Nanobody variants against ribosomal protein bL21

The target was large ribosomal subunit protein bL21 from Thiobacillus denitrificans.

Target sequence: MYAVIKTGGKQYRVSAGDKLKIEKLEAEVGSEITFDQVLMVGDGADIKMGAPLLRGATVSATVLNQARGDKIKIFKMRRRKHYRKSQGHRQYFTEVQIGGITA

Starting nanobody (numbered sequentially, not by an antibody scheme): EVQLVESGGGLVQPGRSLTLSCAASGFTFDYSVMGWYRQAPGKQRELVAAIGYSATLYADSVKGRFTISRDNAKNSIYLQMNSLRPEDTALYYCALSKASYITSSKRAFDYWGQGTQVTVSS

Folding the sequences together gives this model.
């Protein structure tokens, strides 16, 4: 069984037990959260699609970590002739472990 | 601009009921997470209940006594408070989050109302 959730303006395909890095959430490490915007749930050949959200569907998760991610290289085409080392452009993220999917 | 206006607070006897209302304006209501927090004198603000598109969350201390609901047509949420106790005495705040998740952390809430006082006393 898997779900597609929308959070932080991005979509993630998740199953119970998955660990993933997502856009920063405002929640303490160790706390439980519930993702409330579920686009679909798939269970084998059985697929439930939202229009756009699937009413009554939720995904639980536990916050594992609040951290800064790896550096992200920013390439600007107007500056292709200047050598620039990767800027230390780090984005904050939240790492979660998926608990359960309710559909 | 986002505005949240609470109403329905007052003085009631233990064991009685109150309904709080929060009217929201200045945003699209459909997918927002909204909730109720309370703050008693000398204590930190704590979650009472939250409601999103599909899920609700209640503090353990109010489960079975309080019910949160929403009416998208009126841009409002409500808190039905039954079997009120003196420890429910507090200033009750409506809160709104732009997030797509429900949590008890007050940091997740972006907008707050002015509060409505509930006093439960003999």
């Amino acid at each position: 069984m898997y779900a597609v959730i929308k959070t932080g303006g991005k979509q993630y395909r998740v199953s119970a037990g998955d660990k993933l890095k997502i856009e920063k959430l405002e929640a303490e490490v160790g706390s439980e959260i519930t993702f409330d915007q579920v686009l679909m749930v798939g269970d084998g050949a059985d697929i439930k699609m939202g229009a756009p959200l699937l009413r009554g569907a939720t995904v639980s998760a536990t916050v594992l970590n609040q951290a800064r991610g790896d550096k992200i290289k920013i390439f600007k085409m107007r500056r292709r002739k200047h050598y620039r080392k990767s800027q230390g452009h780090r984005q904050y993220f939240t790492e979660v472990q998926i608990g359960g999917i309710t559909a | 601009e986002v505005q949240l206006v609470e109403s329905g607070g007052g003085l009631v006897q233990p064991g009685r009921s109150l309904t709080l209302s929060c009217a929201a304006s200045g945003f699209t209501f459909d997918y927002s997470v909204m909730g109720w927090y309370r703050q008693a004198p000398g204590k930190q603000r704590e979650l009472v209940a939250a409601i999103g598109y599909s899920a609700t969350l209640y503090a353990d201390s109010v489960k079975g006594r309080f019910t949160i609901s929403r009416d998208n047509a009126k841009n409002s949420i409500y808190l039905q408070m039954n079997s009120l106790r003196p420890e429910d005495t507090a200033l009750y705040y409506c809160a709104l989050s732009k997030a797509s998740y429900i949590t008890s952390s007050k940091r997740a809430f972006d907008y707050w109302g002015q509060g409505t006082q509930v006093t439960v006393s003999s």

All structures and effects on binding were computed rather than measured.

The mutant Y53M+T103Y was examined first, and its predicted binding was diminished relative to the start, which remained the running best. Binder Tyr53, in CDR2, had rested against target Leu53 and Arg55 while its backbone hydrogen-bonded to Asp36. Binder Thr103, in CDR3, had only grazed the target. The mutant could not be placed reliably, so the loss of one aromatic ring and the added bulk of another were both possible causes.

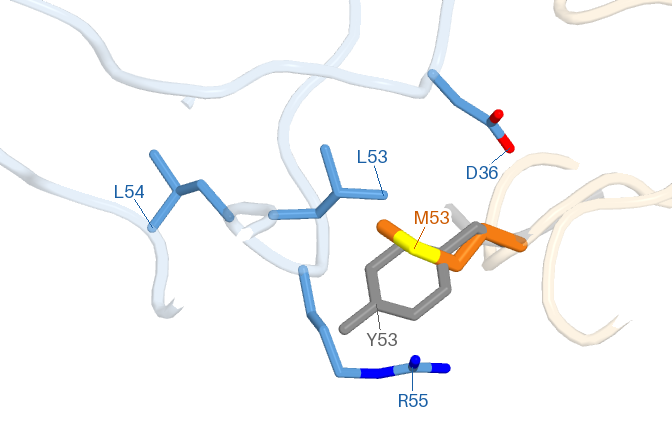
Y53M beside target Asp36, Leu53 and Arg55, with the old side chain gray, the new one orange and target residues blue. Dashes in these pictures mark polar contacts in a single prediction; the description keeps to bonds found in a majority of the models.

Relative to the running best, Y53S+F109Y was predicted to make a roughly equivalent binder, and it was not kept. Binder Ser53 gave up the packing against target Leu53 and Arg55 but retained the backbone bond to Asp36 and added hydroxyl bonds to that residue, which may have compensated. Binder position 109, in CDR3, had no persistent target contact with either ring.

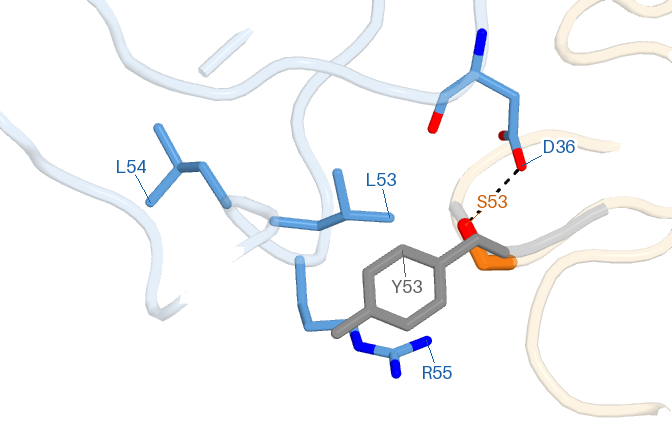
Y53S with target Asp36, Leu53, Leu54 and Arg55.

The S100D+I102Y mutant was expected to bind far more weakly than the running best. In CDR3, Ser100 had hydrogen-bonded to target Thr7 and the Lys6 backbone and lain against Gln37. The main chains of binder Ser100 and Ile102 had also paired with those of target Asp36 and Thr34, respectively. No dependable complex emerged for the mutant. A carboxylate near target Asp36, or a large ring beside the paired backbones, could have disrupted this close fit.

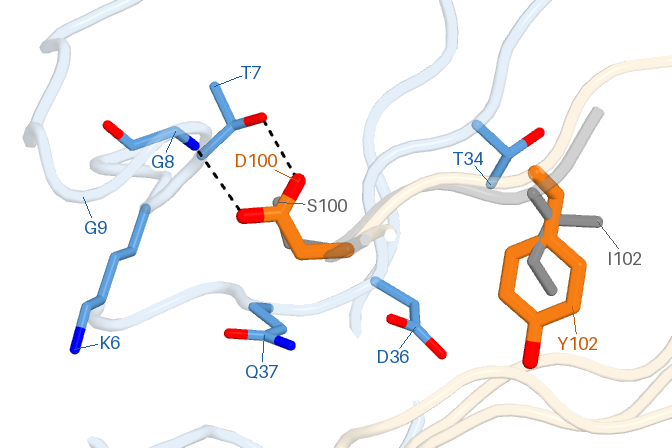
S100D+I102Y near target Lys6, Thr7, Thr34, Asp36 and Gln37.

With Y101K+S105W swapped in, the nanobody ended up a much weaker predicted binder. Its Tyr101 had packed against target Leu25 and Phe35 and hydrogen-bonded to the Glu26 backbone, whereas its Ser105 had merely brushed Glu26 and Ala27. The new binding mode was uncertain. Charged lysine probably suited the hydrophobic patch poorly, although the bulky tryptophan may also have contributed.

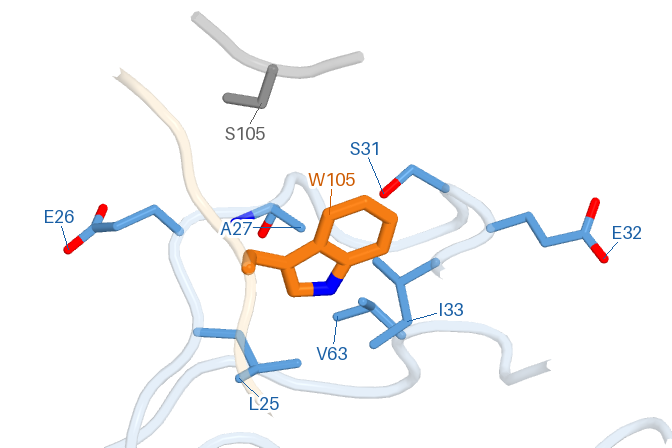
S105W laid onto the earlier design's pose, near target Leu25, Glu26 and Ala27.

S54Y+S100Y, applied to the running best, yielded a far looser binder in the prediction, with no well-defined placement. Binder Ser54 had sat against target Gly56 and bonded to its backbone, while its own backbone bonded to Asp36. Binder Ser100 had likewise used its hydroxyl at short range, at target Lys6 and Thr7. Tyrosine holds its hydroxyl much farther out and presumably could not reproduce these bonds.

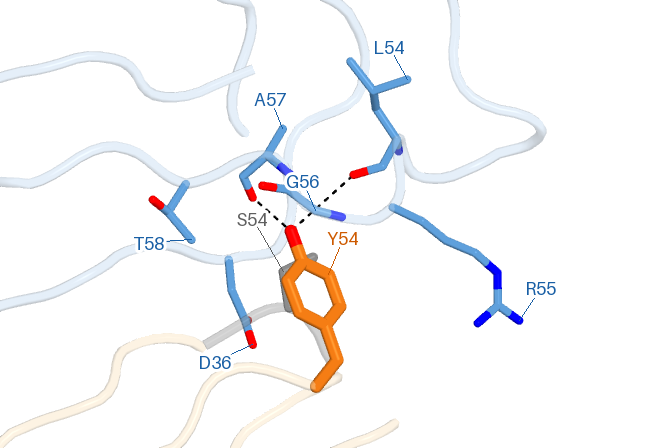
S54Y with target Asp36 and the stretch from Leu54 to Thr58.

When Y53S+S105P was examined, modelled binding was greatly diminished. The changes removed the ring that had lain on target Leu53 and Arg55 and put proline at a lightly contacting CDR3 position, and the resulting contacts could not be assigned. Because binder Ser53 had been tolerated alongside F109Y, a proline-induced distortion of CDR3 was the likelier explanation, though it was not tested alone.

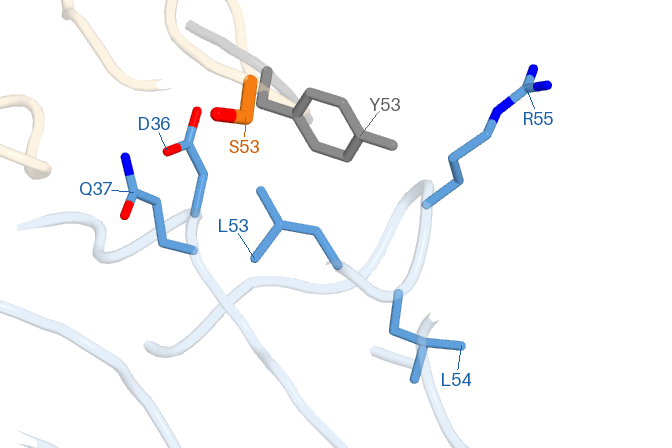
Y53S near target Asp36, Gln37, Leu53 and Arg55.

Relative to the running best, Y101M+A108N made the nanobody a poorer predicted binder. Binder Met101 still covered target Leu25 and Phe35 and also reached Ile33, but the hydrogen bond to the Glu26 backbone was gone. Binder Asn108 packed against target Glu26 and formed a main-chain bond with it, where alanine had made only glancing contact, and binder Tyr31 gained contacts with target Gln37. These additions apparently did not replace the combination of ring and hydroxyl at position 101, although the two changes were not separated.

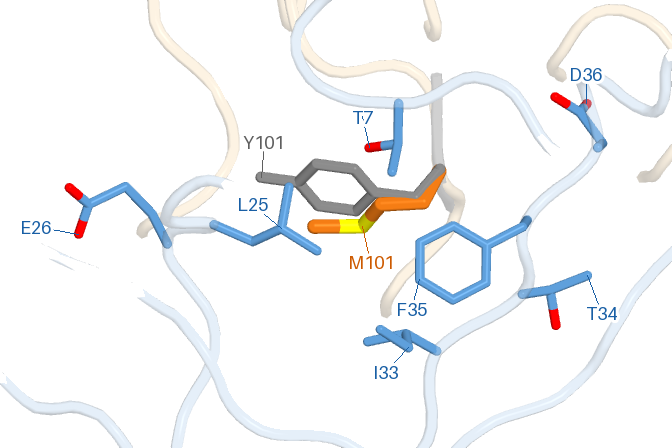
Y101M among target Leu25, Glu26, Ile33 and Phe35.

The S54I+Y101F mutant was expected to bind much more weakly than the running best, and it gave no trustworthy complex. Each change deleted a hydroxyl that had bonded to the target backbone, at Gly56 for binder Ser54 and at Glu26 for binder Tyr101. Those losses, or crowding by the branched isoleucine, could account for the result.

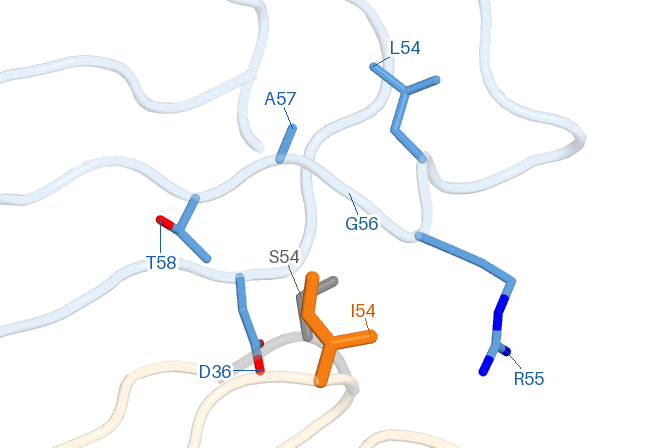
S54I beside target Asp36, Arg55, Gly56 and Ala57.

With L57R swapped in, the nanobody ended up a stronger predicted binder, and this mutant became the running best. Leu57, in CDR2, had made no lasting contact with the target, whereas Arg57 hydrogen-bonded to the backbone of target Glu32. The long side chain, tipped with hydrogen-bond donors, seemed to extend the interface along the strand already engaged by CDR3.

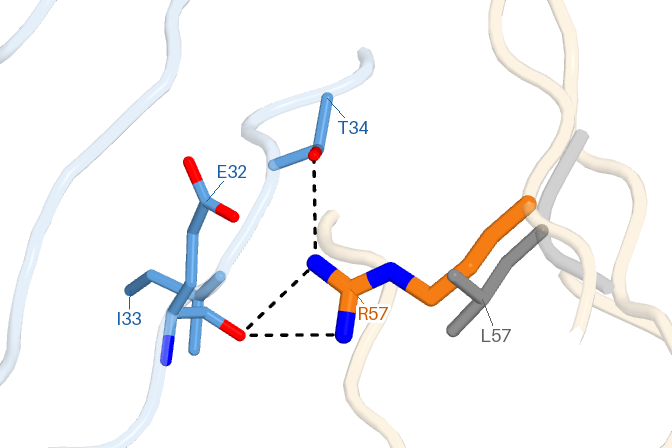
L57R alongside target Glu32, Ile33 and Thr34.

G52Y+Y53E, applied to this new background, yielded a far looser computed binder and was discarded. Binder Gly52 had lain at the edge of contact with target Asp36, next to the backbone bond made by binder Tyr53. The mutant's position on the target was unresolved. A ring in place of glycine may have crowded CDR2, while glutamate removed the aromatic packing and brought a like charge toward Asp36.

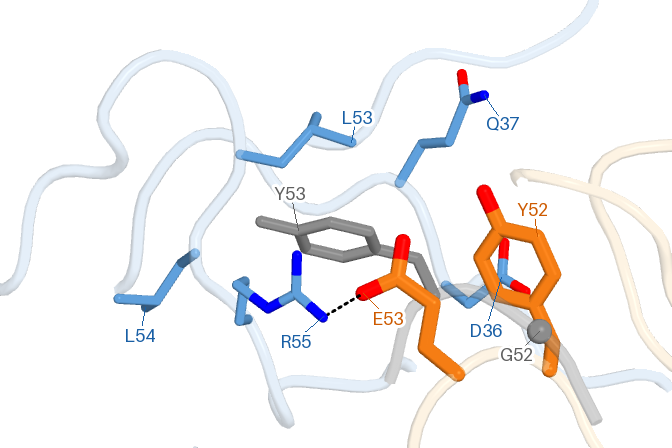
G52Y+Y53E near target Asp36, Gln37, Leu53 and Arg55.

The mutant S32Y+T56I was examined next. Predicted binding was greatly enhanced, and both changes joined L57R in the running best. Neither binder position, 32 in CDR1 or 56 in CDR2, contacted the target consistently before or after, but binder Ala55 gained packing against target Thr34 and Asp36. The larger side chains may have steadied the loops, although the contacts alone did not explain so large a gain.

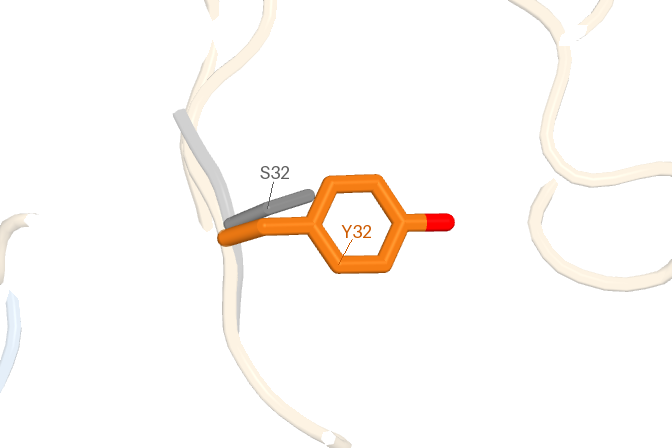
S32Y, with no target residue close enough to be drawn.

Relative to the running best, V33I+F109Y made a better predicted binder, and both changes were carried forward. In CDR1, Val33 had scarcely reached target Asp36, while the slightly longer Ile33 packed against it. Binder position 109 still lacked a stable target contact. The new packing was the more visible explanation, but neither change was tested alone.

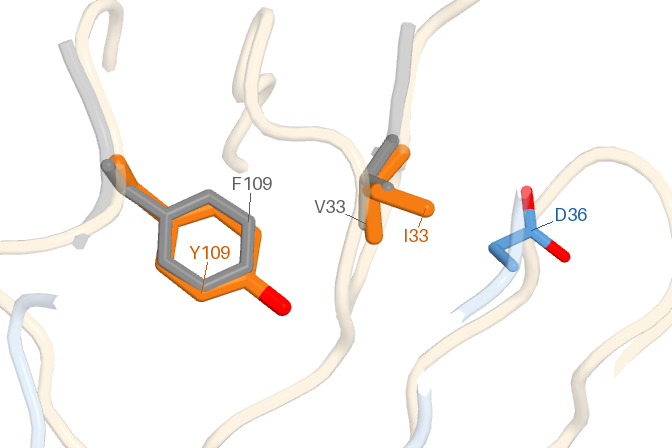
V33I+F109Y with target Asp36.

The S54E+Y101R mutant was expected to bind far more weakly than the running best, and no reliable arrangement was found for it. Glutamate replaced the small serine that had fitted against target Gly56, near the acidic Asp36, and arginine replaced the ring on target Leu25 and Phe35. Charge repulsion at the first site and a charge on hydrophobic surface at the second were both plausible costs.

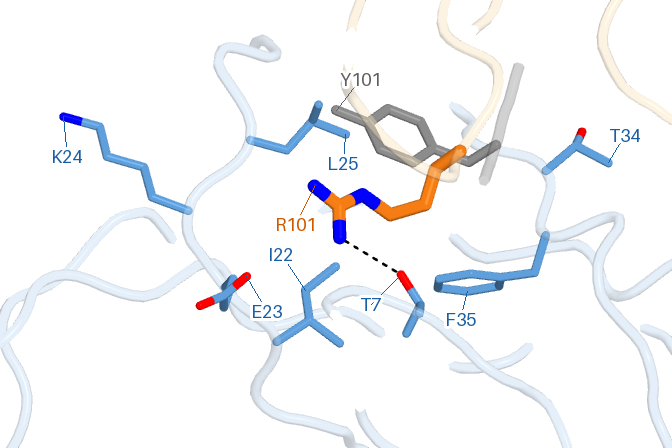
Y101R near target Lys24, Leu25, Thr34 and Phe35.

With R57L+K106P swapped in, the nanobody was predicted to bind about as well as the running best, which was retained. Restoring leucine removed the bonds that binder Arg57 by then made to target Thr34 and the Glu32 backbone, and binder position 106 made no regular contact as either residue. Binder Tyr31 gained contacts with target Asp36 and Gln37, while binder Ile33 lost its packing. The proline or this rearrangement may have offset the loss, or the arginine may have mattered less in this background.

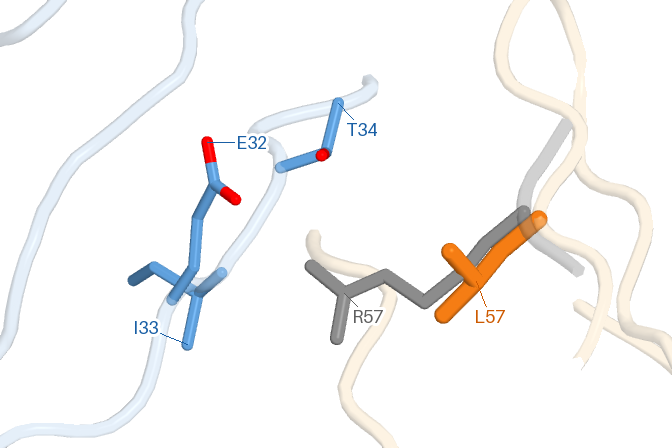
R57L alongside target Glu32, Ile33 and Thr34.

S105K, applied to the running best, yielded a binder of roughly equivalent predicted strength and was not adopted. Where serine had only skimmed target Glu26 and Ala27, binder Lys105 packed against both and formed a salt bridge with Glu26. Binder Ala108 also gained contact with that glutamate. The costs of desolvating the charges and ordering a flexible lysine may have cancelled the benefit.

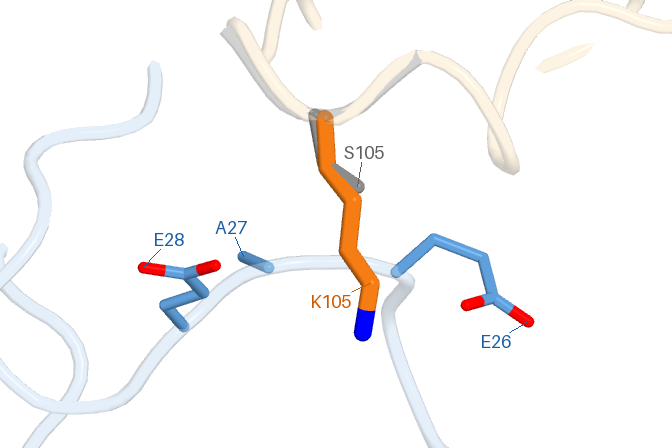
S105K beside target Glu26, Ala27 and Glu28.

When S54H+T103H was examined, computed binding was greatly diminished, and the running best stood. Binder His54 kept the backbone bond to target Asp36, packed against Asp36 and Arg55 through Ala57, and bonded to the backbone of Ala57 instead of Gly56. Binder position 103 remained marginal. Elsewhere, binder Tyr31 shifted from target Leu53 to Asp36 and Gln37, and binder Tyr101 gained contact with target Ile33, but binder Ile33 and Ala55 lost their packing on target Asp36 and Thr34, respectively. The larger residue at 54 may have made its contacts at its neighbors' expense, though a cost from His103 could not be excluded.

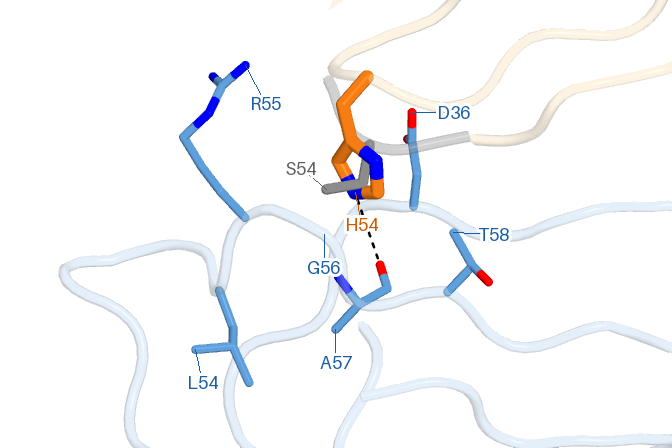
S54H with target Asp36, Arg55, Gly56 and Ala57.

The best design overall carried S32Y+V33I+T56I+L57R+F109Y. It was predicted to bind far better than the start, with a confidently modelled interface.

Final sequence: EVQLVESGGGLVQPGRSLTLSCAASGFTFDYYIMGWYRQAPGKQRELVAAIGYSAIRYADSVKGRFTISRDNAKNSIYLQMNSLRPEDTALYYCALSKASYITSSKRAYDYWGQGTQVTVSS

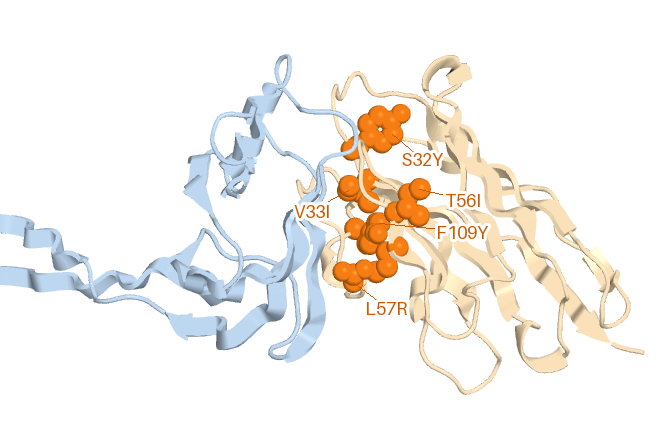
The whole final complex, with the target pale blue, the binder pale orange and side chains that differ from the start as orange spheres.

Taken together, the predictions favored a binder that held target Thr34 and Asp36 through backbone hydrogen bonds from its residues 53 to 55, 100 and 102. Around this core they favored small hydroxyl-bearing serines at binder positions 54 and 100, and a tyrosine at 101 that both covered target Leu25 and Phe35 and bonded to the Glu26 backbone. Binder position 53 accepted tyrosine or, in one pairing, serine. Predicted gains came with a long hydrogen-bond donor at 57, though its benefit may have depended on context, and with the pairs Tyr32 and Ile56, and Ile33 and Tyr109. The predictions disfavored mutants with bulk or negative charge at 54 or 100, any tested replacement of Tyr101, or a large ring at 52, 102, 103 or 105, as well as those with methionine or glutamate at 53 or proline at 105. All of these liabilities were inferred from paired changes, so none could be assigned firmly to a single residue.